# Tuning a minibinder against a PIN domain nuclease

A tryptophan sits on a helix of this target, among isoleucines and a valine, with a pair of lysines farther along the chain. It belongs to the binding site considered here, on the PIN domain nuclease of a toxin-antitoxin system from Longimicrobium.

Target sequence: MNRVLLDTHTFLWLTLEDGRLSSAARAMIDAEDTRALVSIVSLWEIGIKSGIGKLDLPDDFDSFVAAELRKRAIAILDLELAHVYRVHALPLHHRDPFDRMLVAQSLAEGIPVVGRDRELDAYGVDRRW

The starting design is a 63-residue minibinder: MIRLEDLANESVEELPEPLKELFYDFRDYFMSDGDDEYDYDEDEKEIIMSNFLEFFNYVARRQ

The binder meets the target through its second and third helices and the loop between them. Each variant makes one or more replacements in the best design so far, the incumbent, and is compared with it. All structures and binding effects here are computed, and none has been tested experimentally.

## 1. What do L22V, Y38E and Q63S do together?

Prediction: The variant ranks worse, and the starting design remains the incumbent.

In the starting binder, Leu22 rests against target Val84 and Met101, Tyr38 lies along target Lys49 and Lys54, and Gln63 touches target Leu81 and hydrogen-bonds to its backbone. The variant cannot be placed reliably, so its contacts are unknown. Smaller side chains may weaken all these anchors, but no single replacement can be blamed.

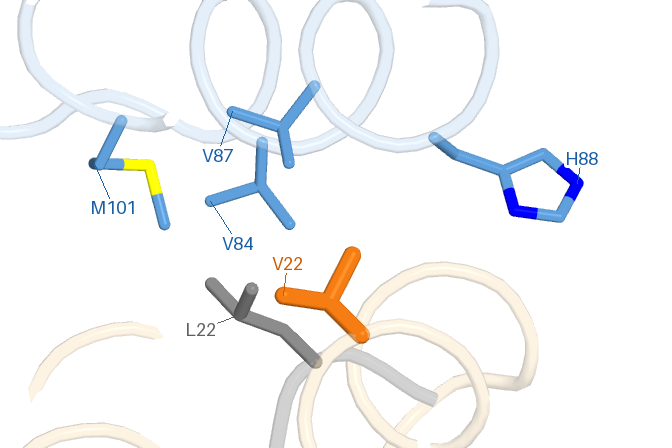
L22V near target Val84, Val87, His88 and Met101, with the old side chain gray, the new one orange and target residues blue. The close-ups each come from a single predicted structure, whose polar contacts are dashed; a bond that most other predictions lack is treated as absent in the text.

## 2. How does E21M fare?

Prediction: E21M is neutral and is not kept.

Glu21, on the binder's second helix, only grazes target His88. Methionine settles against the histidine, but the closer contact brings no predicted gain.

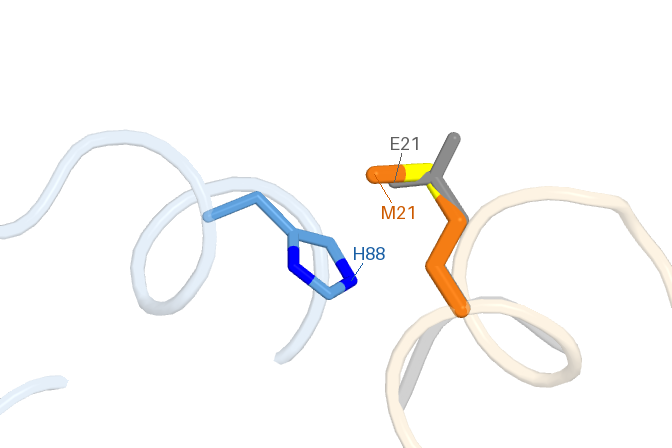
E21M beside target His88.

## 3. What happens with G34A?

Prediction: The variant is predicted to bind better and becomes the incumbent.

Neither glycine nor alanine makes lasting target contact from this position in the binder's loop. Binder Tyr29 even loses touch with target Arg95, and binder Gln63 drops its hydrogen bond, so contacts do not explain the gain. Alanine restricts the backbone more than glycine and may steady the loop.

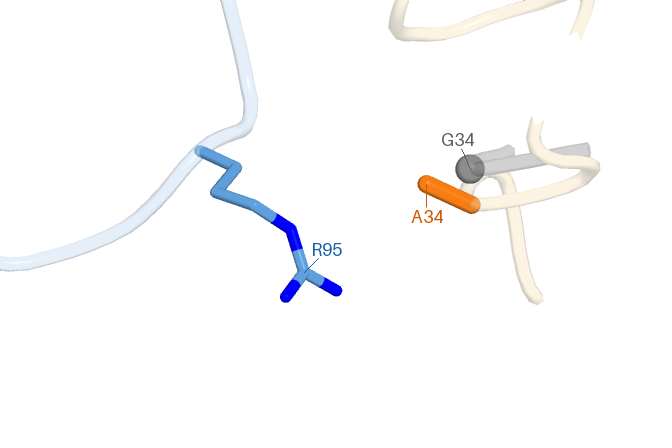
G34A with target Arg95.

## 4. What comes of E37T, D39Y and Q63K?

Prediction: The combination scores below the incumbent and is dropped.

Threonine loses the hydrogen bond between binder loop residue Glu37 and target His9, while lysine at the binder's C-terminus no longer touches target Leu81. Binder Tyr39 preserves the backbone hydrogen bond to target Lys54. Either lost contact could contribute.

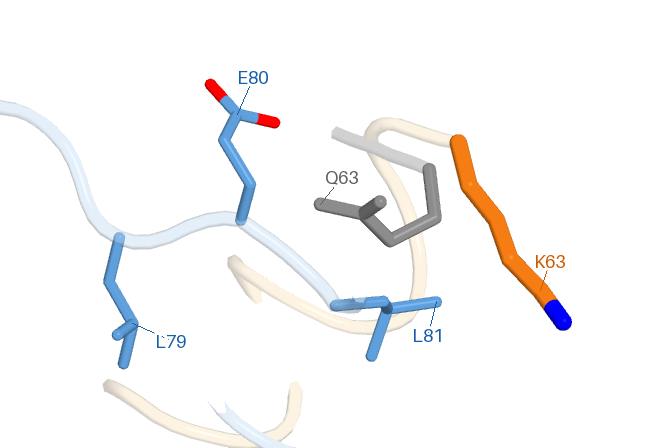
Q63K near target Leu79, Glu80 and Leu81.

## 5. What does Y40E do?

Prediction: It ranks far worse and is discarded.

Tyr40, in the binder's loop, lies against target Ile52 and Lys54. With glutamate there, no dependable binding arrangement emerges. A negative charge might seem a natural partner for lysine, but the ring probably matters because it covers the isoleucine and the lysine's hydrocarbon stem.

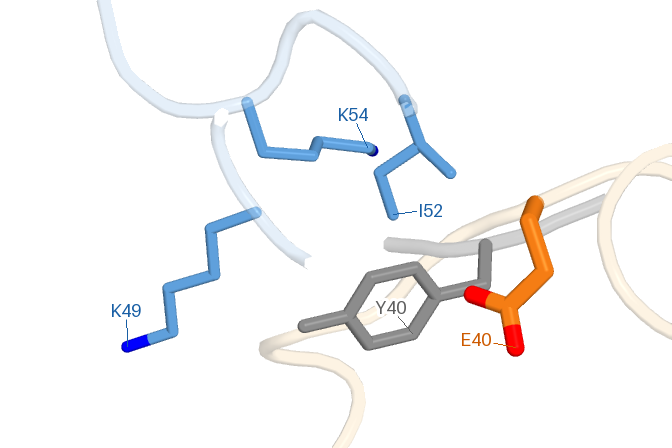
Y40E near target Lys49, Ile52 and Lys54.

## 6. What is the effect of R62M?

Prediction: The variant scores level with the incumbent, which stays.

Arg62, at the end of the binder's third helix, forms a salt bridge with target Asp78. Methionine gives that up and finds no stable partner. The bridge apparently adds little, as is common for charge pairs at an interface's edge.

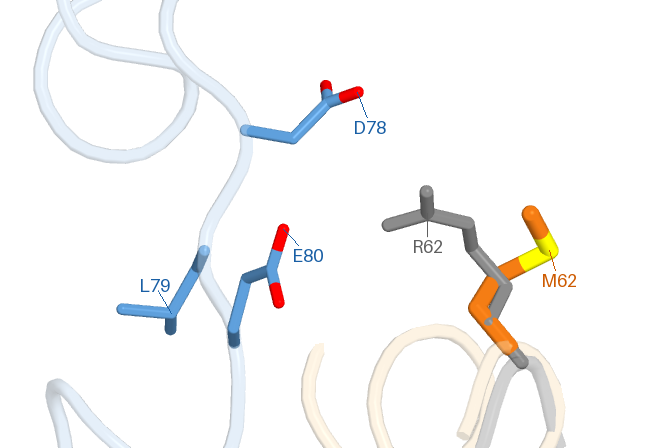
R62M near target Asp78, Leu79 and Glu80.

## 7. How do P18L, Y29W and A34P fare?

Prediction: Together they are deleterious, and none is carried forward.

On the binder's second helix, Leu18 touches target Tyr85 and His88 but lacks the backbone hydrogen bond that Pro18 makes to His88. Binder Trp29 keeps target Asp96 and Pro97, reaching Arg95 at the expense of Phe98. Binder Pro34 stays clear of the target, while the salt bridge to target Lys49 shifts from binder Asp35 to Asp36, suggesting a rearranged loop. These effects cannot be separated.

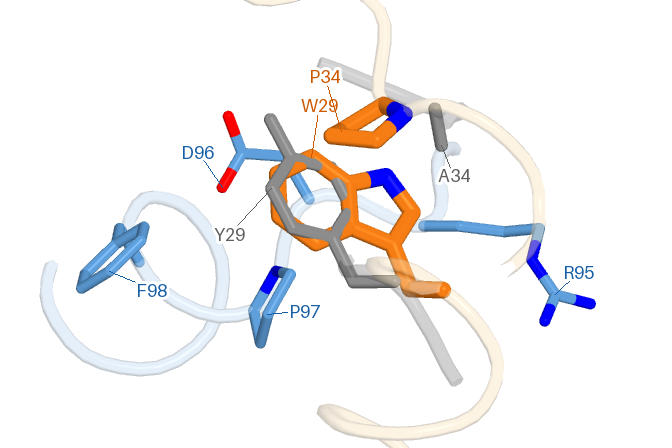
Y29W and A34P with target Arg95, Asp96, Pro97 and Phe98.

## 8. What about E37V, D39S and Q63I?

Prediction: This variant is predicted to bind worse, so the incumbent holds.

Binder Ser39 retains the backbone bond to target Lys54, and binder Ile63 still touches target Leu81. Valine, however, cannot hydrogen-bond to target His9 through its side chain. Binder Leu19 also parts from target Leu81, and binder Phe55 from target Val41. Losing the His9 bond is shared with variant 4, which makes it a suspect, though neither variant isolates it.

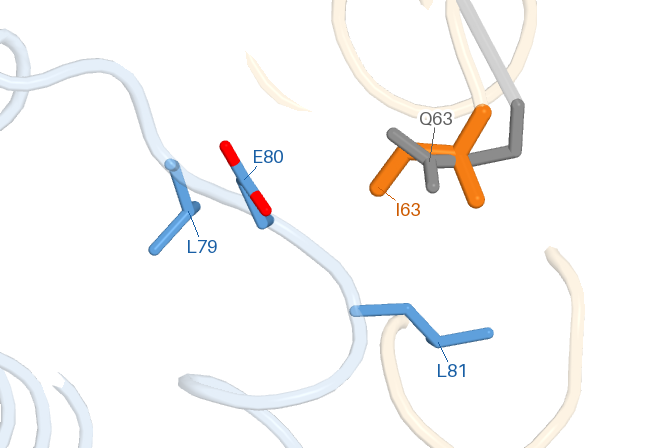
Q63I near target Leu79, Glu80 and Leu81.

## 9. What does F26V change?

Prediction: It scores far above the incumbent and takes its place.

Phe26, on the binder's second helix, presses against target Pro97, Phe98 and Met101. Valine keeps the proline and phenylalanine but lets go of the methionine, and binder Glu54 comes into contact with target Trp44. A plausible reading is that the ring is too bulky here, and a compact hydrophobic side chain lets the helices seat more comfortably.

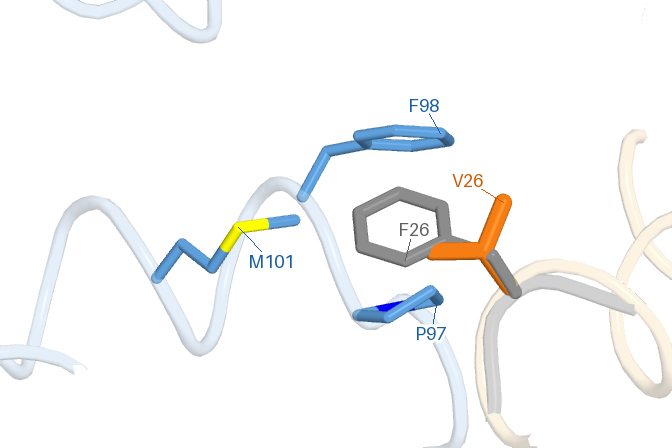
F26V near target Pro97, Phe98 and Met101.

## 10. What follows from D25E, N51S and F56L?

Prediction: The variant ranks better, and all three replacements are carried forward.

On the binder's second helix, Asp25 only brushes target His88 and Pro97, whereas the longer glutamate forms a salt bridge with target Arg100. On the third, Ser51 keeps asparagine's contact with target Ile48 and adds a hydrogen bond to target Trp44. Binder position 56 has no persistent target contact before or after.

The binder's own Ile48 and Phe52 now meet the tryptophan too, as Glu54 leaves it and Phe52 leaves target Ile48 and Phe98. Binder Tyr29 regains target Arg95. The new polar bonds and repacking could both help, but the credit belongs to the set.

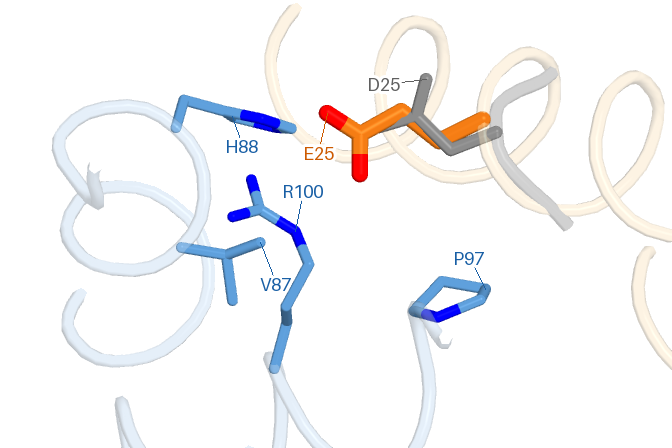
D25E near target Val87, His88, Pro97 and Arg100.

## 11. How does F55V fare?

Prediction: The variant is predicted to bind far worse and is set aside.

Phe55, on the binder's third helix, spans target Ile40, Val41, Trp44 and Leu79. Valine reaches only the tryptophan, probably leaving this hydrophobic patch underfilled. Binder Arg62 gains a salt bridge to target Glu80, while binder Gln63 loses its recently restored hydrogen bond to the backbone of target Leu81. The same replacement that helps at binder position 26 is costly here.

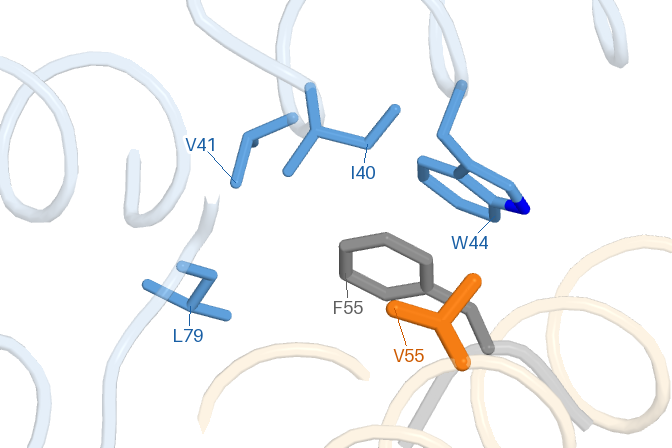
F55V near target Ile40, Val41, Trp44 and Leu79.

## 12. What happens with Y29H?

Prediction: Y29H is deleterious, so tyrosine stays.

Binder Tyr29 stretches across target Arg95, Asp96, Pro97 and Phe98. Histidine keeps only Asp96 and Pro97, suggesting that its smaller, more polar ring covers this surface less well.

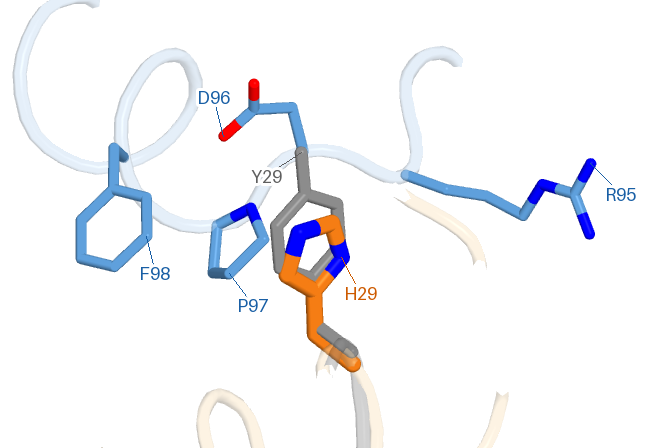
Y29H near target Arg95, Asp96, Pro97 and Phe98.

## 13. What does E42D do?

Prediction: It ranks about the same and is not adopted.

This position on the binder's third helix has no sustained target contact with either residue, and shortening the side chain preserves its charge.

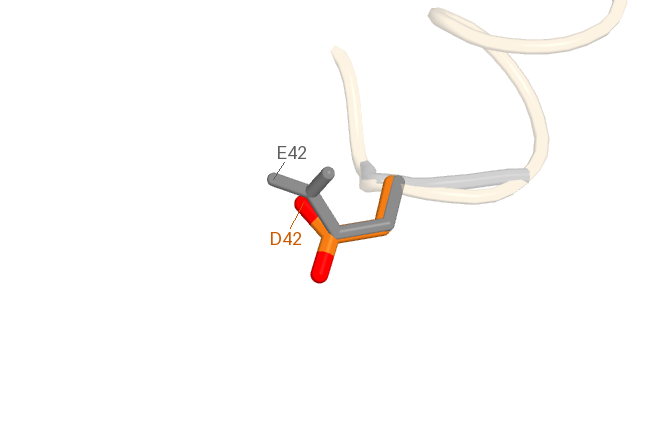
E42D, with no target residue near enough to draw.

## 14. What is the effect of E13A?

Prediction: The replacement is neutral, leaving the incumbent in place.

Glu13 is on the binder's first helix, away from the interface. Alanine does not engage the target either, and the charge appears dispensable.

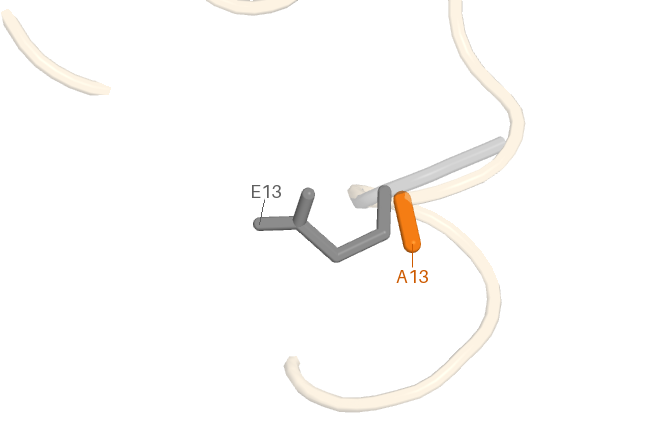
E13A, which has no target residue close enough to show.

## 15. What comes of E21M, D39V and E54D?

Prediction: The trio scores alongside the incumbent and is not retained.

Binder Glu21 now rests against target His88, and methionine does likewise. Binder Val39 maintains the hydrogen bond to target Lys54, as tyrosine and serine do, consistent with a bond made by the backbone. Neither glutamate nor aspartate at binder position 54 holds a target contact.

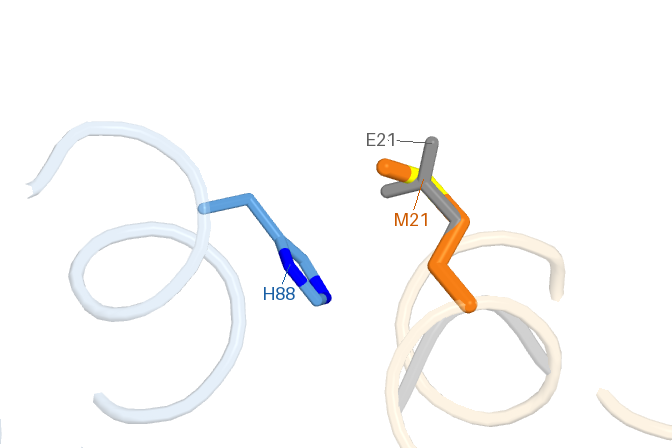
E21M next to target His88.

## 16. How does E21M fare alone on this incumbent?

Prediction: It is neutral again, and glutamate stays.

Both side chains lie against target His88. As in variant 2, a more hydrophobic partner for the histidine offers no predicted advantage.

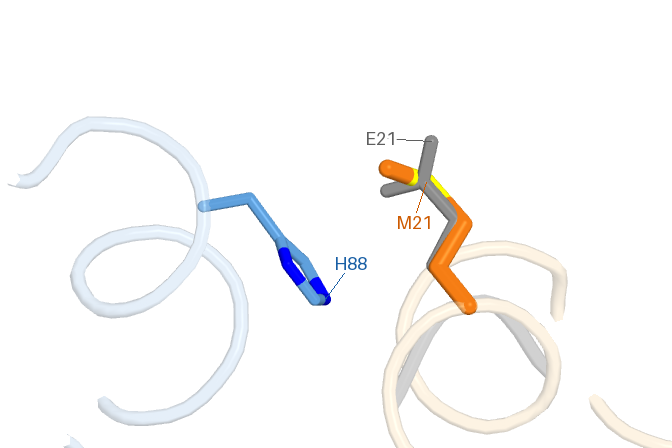
E21M with target His88.

## What this target wants from a binder

The best design is variant 10, carrying D25E, F26V, G34A, N51S and F56L. It is predicted to bind far better than the starting design, with a confidently modeled interface.

Final sequence: MIRLEDLANESVEELPEPLKELFYEVRDYFMSDADDEYDYDEDEKEIIMSSFLEFLNYVARRQ

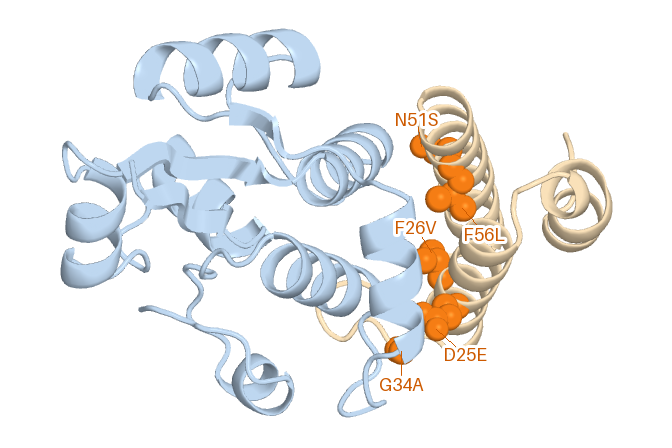
The final complex, with the target pale blue, the binder pale orange and side chains that differ from the start as orange spheres.

The predictions favor hydrophobic side chains sized to their sites. Binder position 55 wants a large one, phenylalanine, for the patch around target Trp44, while position 26 prefers compact valine against target Pro97 and Phe98. Tyrosine suits both binder position 40, over target Ile52 and Lys54, and position 29, along target Arg95 to Phe98. In the binder's loop, alanine is favored over glycine at 34.

Support is less direct for binder Glu25 pairing with target Arg100, binder Ser51 with target Trp44, and binder Glu37 with target His9, since each is changed only in combination. The same caution applies to keeping binder Pro18, Leu22, Tyr38 and Gln63.

The predictions argue against shrinking the binder's rings at 29 and 55, putting glutamate at 40, or restoring the bulk at 26. The replacements tried at binder positions 13, 21, 42 and 62 make little predicted difference.